Side-chain substitutions in an antibody Fv modelled against a DUF4926 domain protein

The chemical problem at this site was to cover exposed methionine, valine and alanine side chains while finding partners for the backbone groups and charged residues among them. Burying nonpolar surface is generally favourable, whereas burying an unpaired polar group is costly. The target was a DUF4926 domain-containing protein from Rhodospirillales, possibly a single domain of it. All structures were computed, and every statement about binding is a prediction drawn from a modelled interface, not a measurement.

Target sequence: MQVVYVYQGGRDQALEGEVLELFPGARTLAATPGMQGMTEVTLEFPGGPVPDAVDRLRAMPRIVDAAPGSLGEGA

Starting Fv: VH: QVKLVESGGGVVQPGRSLRLSCEASGFTFRYYWMHWVRQAPGKGLEWVAVINKDGTTTYYADSVKGRFTISRDNSKNTVFMQMDSLRAEDTAVYYCHRIDYLDRYRNDYWGQGTLVTVSS VL: DIQMTQSPSTLSASVGDRVTITCRASQFIDGYLAWYQQKPGKAPKLLIYKASNLKSGVPSRFSGSGSETHFTLTISSLQPDDVATYYCQEYASDPLTFGQGTKVEIK

The two are predicted to dock like this:
Amino acid sequence: MQVVYVYQGGRDQALEGEVLELFPGARTLAATPGMQGMTEVTLEFPGGPVPDAVDRLRAMPRIVDAAPGSLGEGA
Amino acid sequence: QVKLVESGGGVVQPGRSLRLSCEASGFTFRYYWMHWVRQAPGKGLEWVAVINKDGTTTYYADSVKGRFTISRDNSKNTVFMQMDSLRAEDTAVYYCHRIDYLDRYRNDYWGQGTLVTVSS
Amino acid sequence: DIQMTQSPSTLSASVGDRVTITCRASQFIDGYLAWYQQKPGKAPKLLIYKASNLKSGVPSRFSGSGSETHFTLTISSLQPDDVATYYCQEYASDPLTFGQGTKVEIK
Repeated sequence: MQVVYVYQGGRDQALEGEVLELFPGARTLAATPGMQGMTEVTLEFPGGPVPDAVDRLRAMPRIVDAAPGSLGEGA
Repeated sequence: QVKLVESGGGVVQPGRSLRLSCEASGFTFRYYWMHWVRQAPGKGLEWVAVINKDGTTTYYADSVKGRFTISRDNSKNTVFMQMDSLRAEDTAVYYCHRIDYLDRYRNDYWGQGTLVTVSS
Repeated sequence: DIQMTQSPSTLSASVGDRVTITCRASQFIDGYLAWYQQKPGKAPKLLIYKASNLKSGVPSRFSGSGSETHFTLTISSLQPDDVATYYCQEYASDPLTFGQGTKVEIK
């Protein structure tokens, strides 16, 4: 399972670490510059689905948005 | 379903004030940044202002900076825009808009708009 | 601020025609460009995001292309329901900027 989240500003590994502490067993696959000066992070859950991961990320003050990792829109 | 409803528009003279409201429903309002976009009659769209989730960060277009104030009340699911020192060029339909930065299938959320007319 | 310049301002075509609208950014925007459709009295409706990604539910006759500063919206076979004004918008940086619009009409 993959989830993508964005936060304002350039790469902040401390914030990314806080996210990983919230989700034991999760891994950061990528962190790339995004729109509007944000950093876009791809998060992987190798242990299977975490059904509320997107909502839990959206609830964090520093996380601007989160969504399922598949873009889906290219099909 | 996401619903955004603007109110507070009207006809006012230059130099006067108006306060716009946008009531939101159908989503967890406090999780989303909110925007105002305006459109002058017969003209194109112009972004006006944005407010983050808890209201601590705001940005404005240069054309309104210092005159307009965006705010929100998360307990009422409402975003506001206080418009002071109104000018004729502020005449427009004002739209409340939610942008989904990553959930692209759902970022087509606009209100119906509220008309502000500034004329002497 | 980024300036978005659309052309043409008005376009008149027959049902079934291929229609192309262009949008030029004053600065590099890395494909962070959206296309909106707006009908009279209605709010804008998102068609395309990230220059070329078709939003779910939008007819496949719509397509977007371009990169860096030069972008196009194409309607492969114009239909009566496509009569509207079309706007490009950059969302690469604040402030978000719209093009001035292209009105599409049926002859």

HC and LC denote the binder's heavy and light chains, each numbered sequentially; residues without a prefix belong to the target. Initially, HC Y101 and HC L102 of CDR-H3 lay on the target's strands, hydrogen-bonding to D65 through their backbones. HC Y31 rested on helical R58 and A59, HC W33 covered V64, and HC K53 bonded to the backbone of R58, M60 and I63. The light chain met G34, M35 and Q36. Each trial modified the best design so far and was compared with it.

In trial 1, the binder with LC Y32->S and LC Y49->F was a weaker predicted hit than the starting design. In CDR-L1, LC Y32 had covered G34 and M35 and hydrogen-bonded to the M35 backbone; serine only grazed M35. Framework position LC 49 made no steady contact with either ring. Some heavy-chain contacts with V64 and D65 also disappeared. Serine was probably too short to replace the tyrosine.

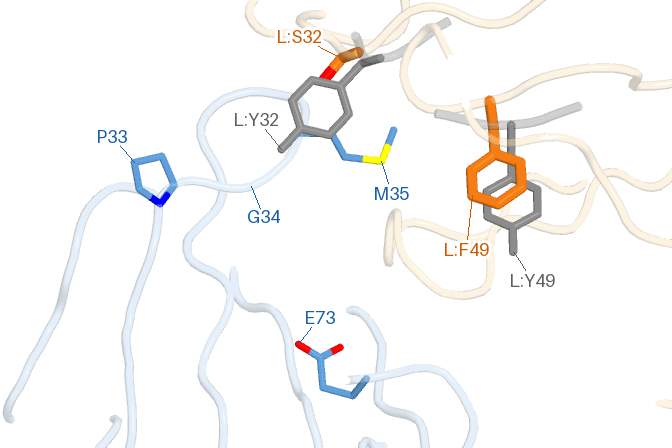
LC Y32->S and LC Y49->F with target P33, G34, M35 and E73, showing old side chains in gray, new ones in orange and target residues in blue. These views use one predicted model apiece and draw its polar contacts as dashes; the discussion ignores those that don't recur across predictions.

With HC K53->G and HC L102->F in place in trial 2, predicted binding fell. The complex could not be modelled with confidence, so the new contacts were unknown. Glycine removed the CDR-H2 amine that had reached the backbone around the helix end, and phenylalanine put a rigid ring where leucine had fitted against V4, V6 and D65 to A67. Either could have been responsible.

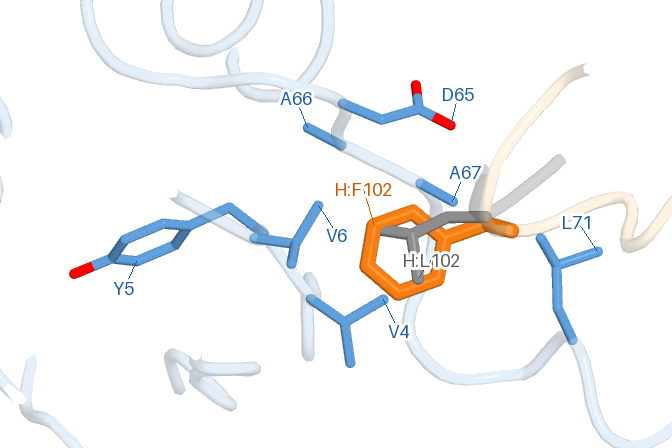
HC L102->F with target V4, Y5, V6, D65, A66 and A67.

Trial 3, HC Y101->N with HC D103->W, gave much weaker computed binding and no reliable pose. HC Y101 had packed against M35, M38, V64 and D65, whereas HC D103 had no steady partner. A small amide would be expected to cover this largely nonpolar patch poorly, although the bulky tryptophan may also have interfered.

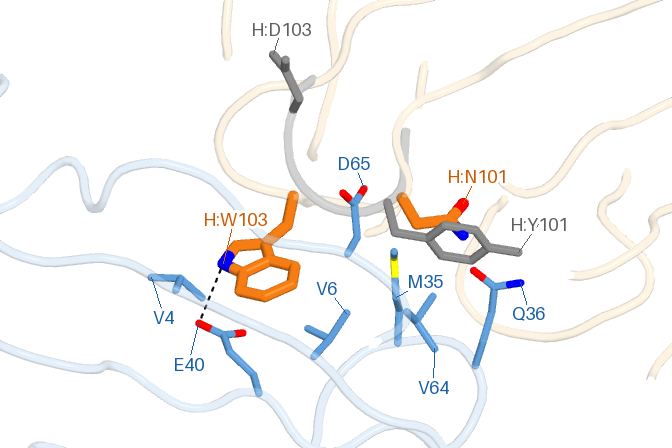
HC Y101->N and HC D103->W with target V4, V6, M35, E40, V64 and D65.

In trial 4, the binder carrying HC Y105->S and LC Y32->W was a weaker predicted hit. HC 105, in CDR-H3, had no steady contact before or after. Tryptophan at LC 32 still lay on M35 but lost the G34 packing and the backbone hydrogen bond, suggesting that aromatic bulk alone could not stand in for tyrosine and its hydroxyl.

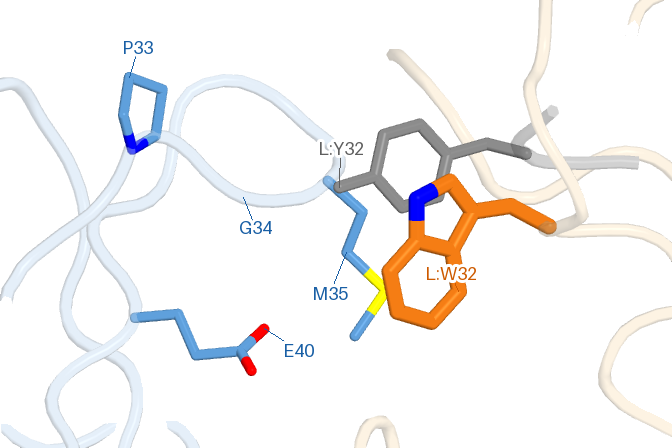
LC Y32->W with target P33, G34, M35 and E40.

With HC D103->F and HC Y105->W in trial 5, modelled binding declined. Phenylalanine, like the aspartate before it, found no steady partner. Tryptophan reached E73, but HC Y101 stopped packing against D65. Setting an indole against a charged loop residue apparently offered little in return.

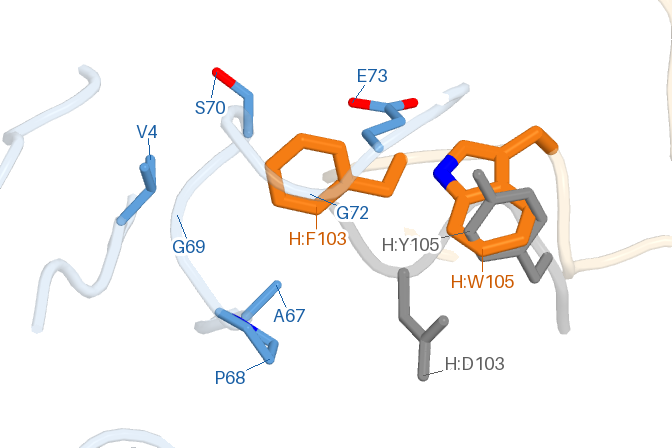
HC D103->F and HC Y105->W with target V4, A67, P68, G69, S70 and E73.

Computed binding was weaker for trial 6, HC Y31->V with LC A92->T. The smaller valine in CDR-H1 kept R58 but lost A59. Threonine in CDR-L3 preserved the bond to Q36, which ran between backbones. HC Y105 gained contacts with A67, P68 and S70, while HC K53 lost its V64 packing and HC L102 its bond to D65. Those losses, with the reduced helix coverage, may have outweighed the gains.

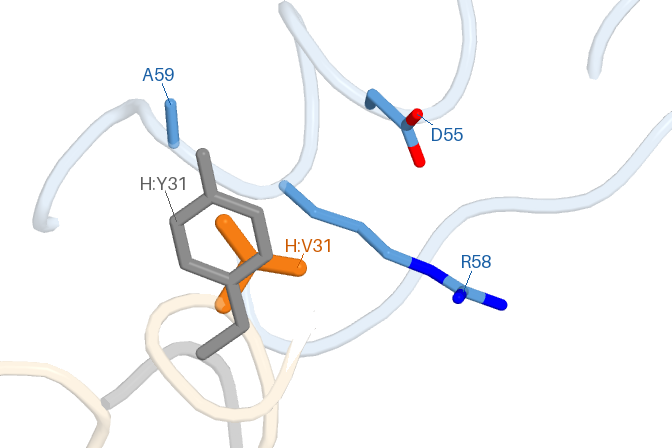
HC Y31->V with target D55, R58 and A59.

In trial 7, the binder with HC L102->F and HC Y105->F was a far weaker predicted hit, with no dependable pose. HC Y105 had made no steady contact in the starting design, and phenylalanine at HC 102 had also accompanied the loss of a pose in trial 2. This pointed to a poor fit for that ring on the strands, without isolating it.

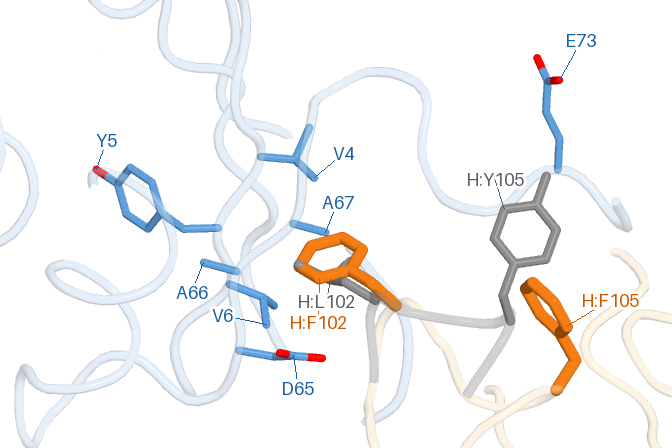
HC L102->F and HC Y105->F with target V4, V6, D65, A66, A67 and E73.

With HC L102->Y and LC S93->Y in trial 8, predicted binding dropped. Tyrosine at HC 102 retained V4, V6, A67 and the backbone bond to D65, but no longer packed on D65 or A66. LC 93, in CDR-L3, only brushed Q36 in either form. A ring could thus be accommodated at HC 102, but seemed to follow the surface less closely than leucine.

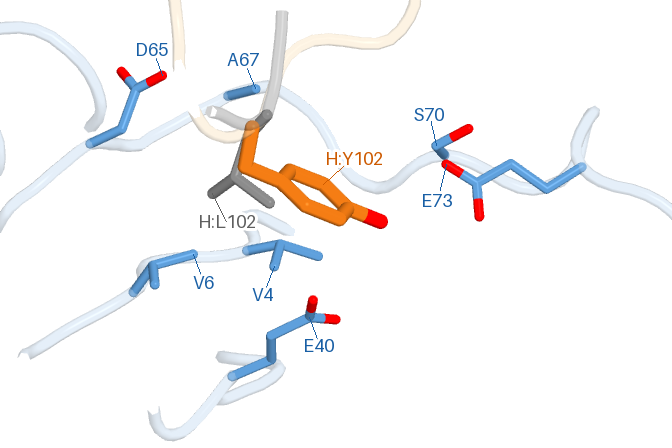
HC L102->Y with target V4, V6, E40, D65 and A67.

For trial 9, HC L102->M with LC Y32->T, computed binding was much weaker and the pose was uncertain. Methionine kept the nonpolar character of leucine but lacked its branched shape, while threonine removed the ring that had covered G34 and M35. With both contact regions disturbed, their effects could not be separated.

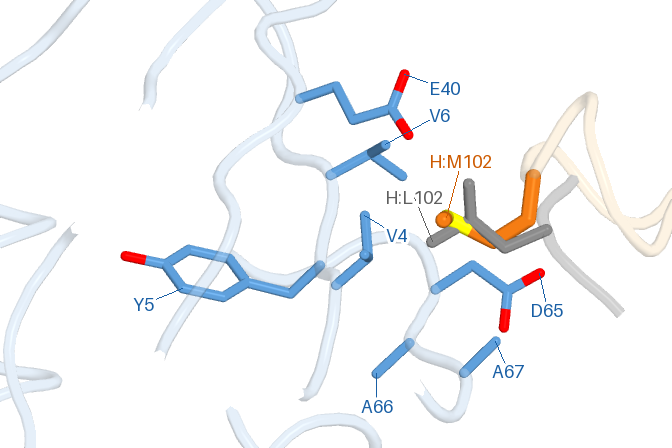
HC L102->M with target V4, Y5, V6, D65, A66 and A67.

In trial 10, the binder with HC Y101->F and LC D94->Q was a stronger predicted hit and became the best design so far. Phenylalanine kept M35, M38, V64 and the backbone bond to D65, but gave up packing on D65. In CDR-L3, where aspartate had scarcely reached Q36, the longer, neutral glutamine packed against it and formed a hydrogen bond. HC W33 gained Q8 and M38, and HC L102 lost its bond to D65. The amide pairing was a plausible source of the gain, though it was not tested alone.

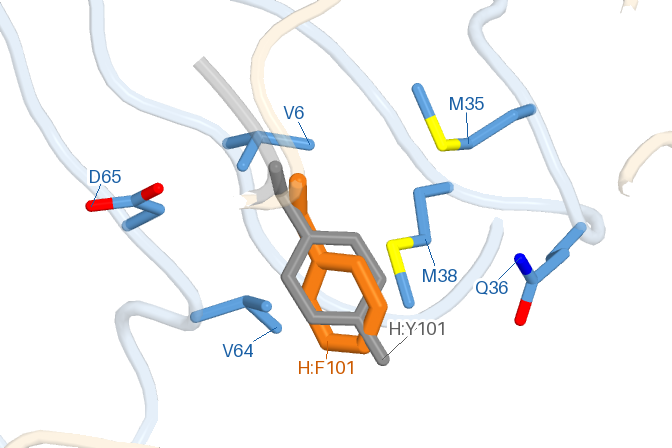
HC Y101->F with target V6, M35, Q36, M38, V64 and D65.

With HC D103->S and HC R104->L in trial 11, predicted binding stayed about level, and neither substitution was kept. Serine lost a marginal contact with M35. Leucine exchanged the arginine's V4 packing and E40 salt bridge for packing on A67, while HC L102 regained its bond to D65 and left E40. The changes appeared to offset one another, suggesting that the salt bridge was replaceable.

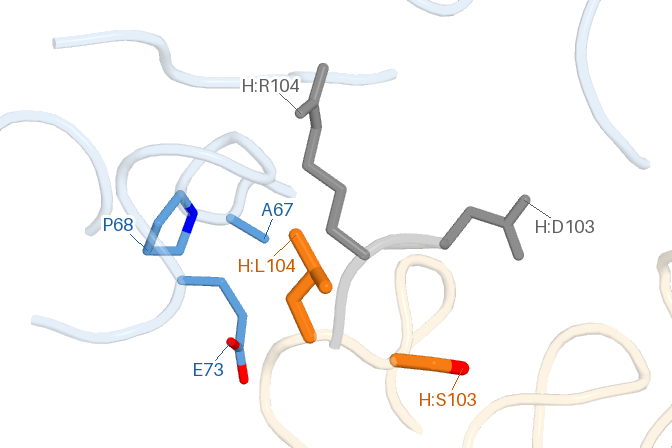
HC D103->S and HC R104->L with target A67, P68 and E73, the old binder being laid onto the new pose.

Trial 12, HC D100->A with LC Y32->A, produced far weaker computed binding and no trustworthy pose. Alanine at HC 100 removed a CDR-H3 carboxylate lying close to the like-charged D65, which should in principle have helped. Alanine at LC 32, however, stripped away the ring and hydroxyl that met G34 and M35. That loss was the likelier cause, consistent with the earlier replacements there.

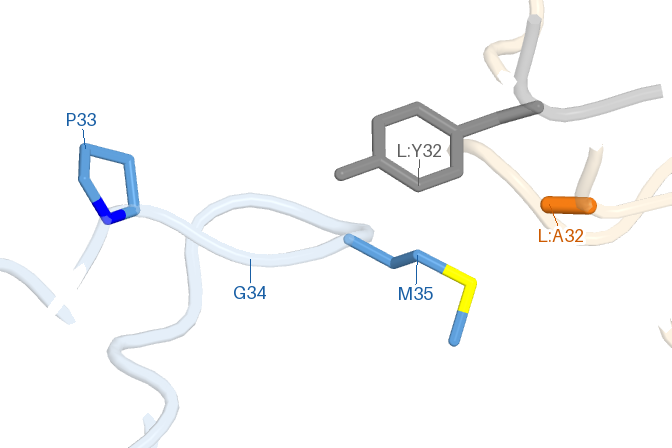
LC Y32->A with target P33, G34 and M35.

In trial 13, the binder with HC F101->Y and HC L102->I was a stronger predicted hit, and both substitutions were carried forward with LC Q94. The restored tyrosine packed on D65 again. Isoleucine held V6 and D65 to A67 but traded E40 for V4, and HC R104 gained S70. A β-branched side chain favours an extended backbone and may have suited the nonpolar strand surface, although the credit belonged to the pair.

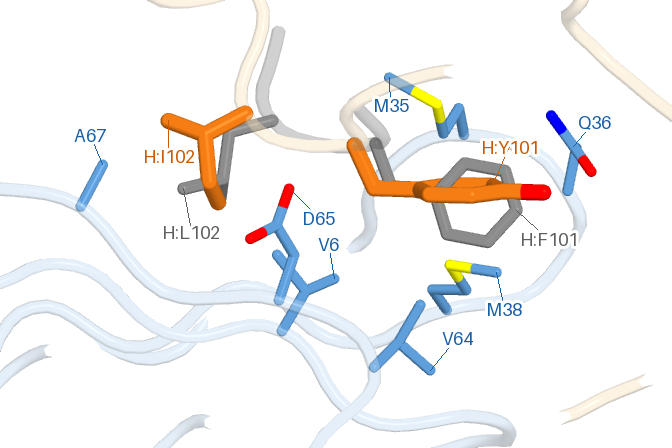
HC F101->Y and HC L102->I with target V6, M35, M38, V64, D65 and A67.

With HC D100->S and HC R106->Y in trial 14, predicted binding rose, giving a new best design so far. Serine removed the negative charge beside D65 and lightly touched D65 and M35. Tyrosine packed on M35, where the CDR-H3 arginine had no steady partner. HC D103 now packed against E40 and bonded to it through the backbone, despite their like charges, and HC R104 left S70. Relieved repulsion and better burial of methionine could both have contributed.

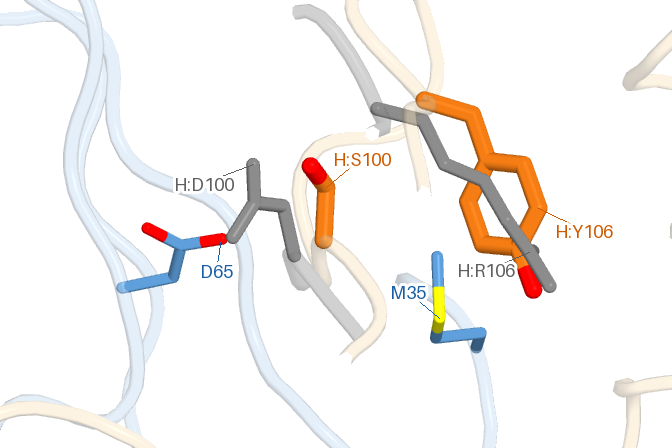
HC D100->S and HC R106->Y with target M35 and D65.

Computed binding was much weaker in trial 15, with HC Y32->G and LC S93->E. In CDR-H1, HC Y32 had packed against R58 and hydrogen-bonded to it; glycine did neither. LC 93 remained at the fringe of Q36. The salt bridge between LC K55 and E73 vanished, as did packing of HC Y101 on D65 and HC Y105 on G72. Losing the hold on the helix may have loosened the wider interface, though the added charge could not be excluded.

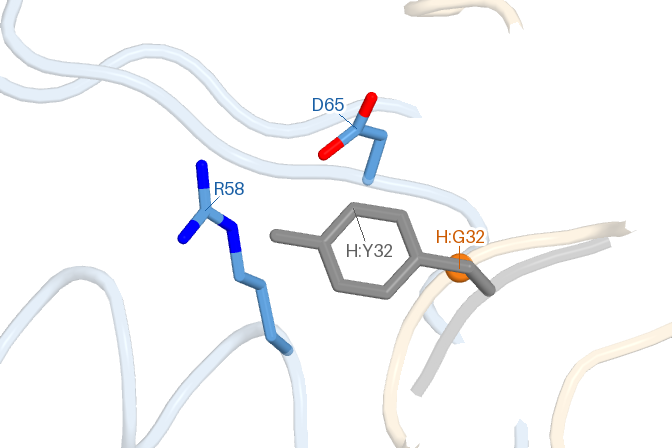
HC Y32->G with target R58 and D65.

In trial 16, the binder with HC Y101->V and HC Y105->L was a far weaker predicted hit and could not be placed confidently. By this stage HC Y105 lay along A67, P68, G69, L71 and G72 and bonded to the backbone of G69, S70 and L71. Leucine offered no polar side-chain group for that loop, and valine was probably too small to span M35, M38 and V64.

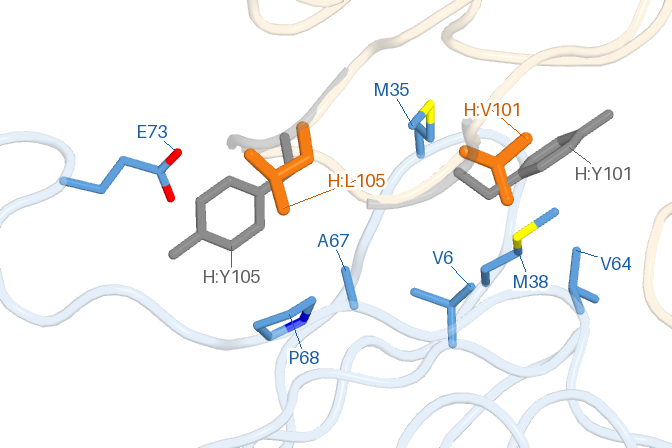
HC Y101->V and HC Y105->L with target V6, M35, M38, V64, A67 and P68.

With HC Y101->F and HC I102->L in trial 17, predicted binding fell sharply. Phenylalanine exchanged packing on D65 for Q36, and leucine exchanged Y5 for A67. HC S100 gained a bond to D65, but HC Y106 left M35, HC K53 left P61, and HC Y105 lost its bond to S70. These modest shifts did not fully explain so large a drop, but its direction agreed with trial 13.

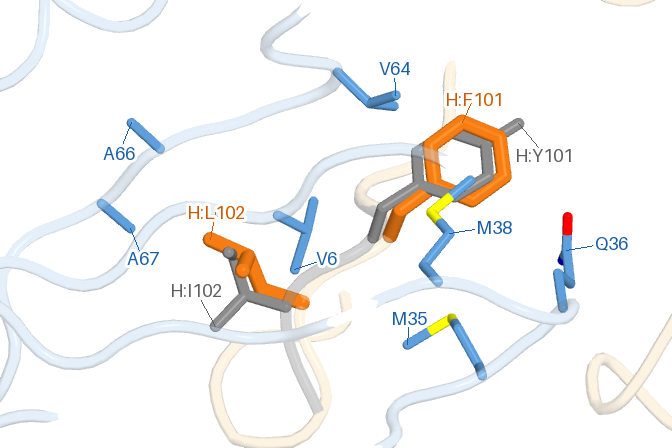
HC Y101->F and HC I102->L with target V6, M35, Q36, M38, V64, A66 and A67.

The best design overall came from trial 14 and differed from the start by HC D100->S, HC L102->I, HC R106->Y and LC D94->Q. Its interface was modelled with confidence, and its predicted binding was far stronger than that of the starting Fv.

Final Fv: VH: QVKLVESGGGVVQPGRSLRLSCEASGFTFRYYWMHWVRQAPGKGLEWVAVINKDGTTTYYADSVKGRFTISRDNSKNTVFMQMDSLRAEDTAVYYCHRISYIDRYYNDYWGQGTLVTVSS VL: DIQMTQSPSTLSASVGDRVTITCRASQFIDGYLAWYQQKPGKAPKLLIYKASNLKSGVPSRFSGSGSETHFTLTISSLQPDDVATYYCQEYASQPLTFGQGTKVEIK

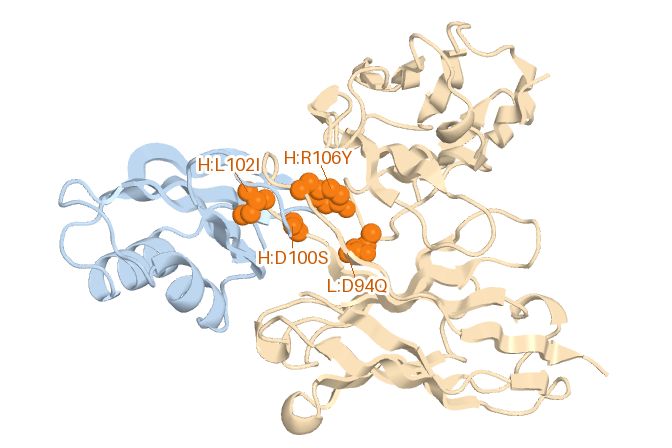
The final complex, with the target in pale blue, the binder in pale orange and side chains differing from the start as orange spheres.

Because substitutions came in pairs, preferences at single positions remained inferences. At the centre, the predictions favoured an aromatic ring at HC 101 over M35, M38 and V64, beside a branched aliphatic residue at HC 102 on V4 to V6; tyrosine with isoleucine was preferred to phenylalanine with leucine. They also favoured neutral serine at HC 100 near D65, tyrosine at HC 106 on M35, and glutamine at LC 94 facing Q36.

Around this core, the favoured design used tyrosines at LC 32 for G34 and M35, HC 31 and HC 32 for the helix at R58, and HC 105 for the loop following A67, with lysine at HC 53 reaching backbone carbonyls. The predictions argued against replacing those tyrosines, shrinking HC 101, putting a ring or methionine at HC 102, or leaving a carboxylate at HC 100 beside D65.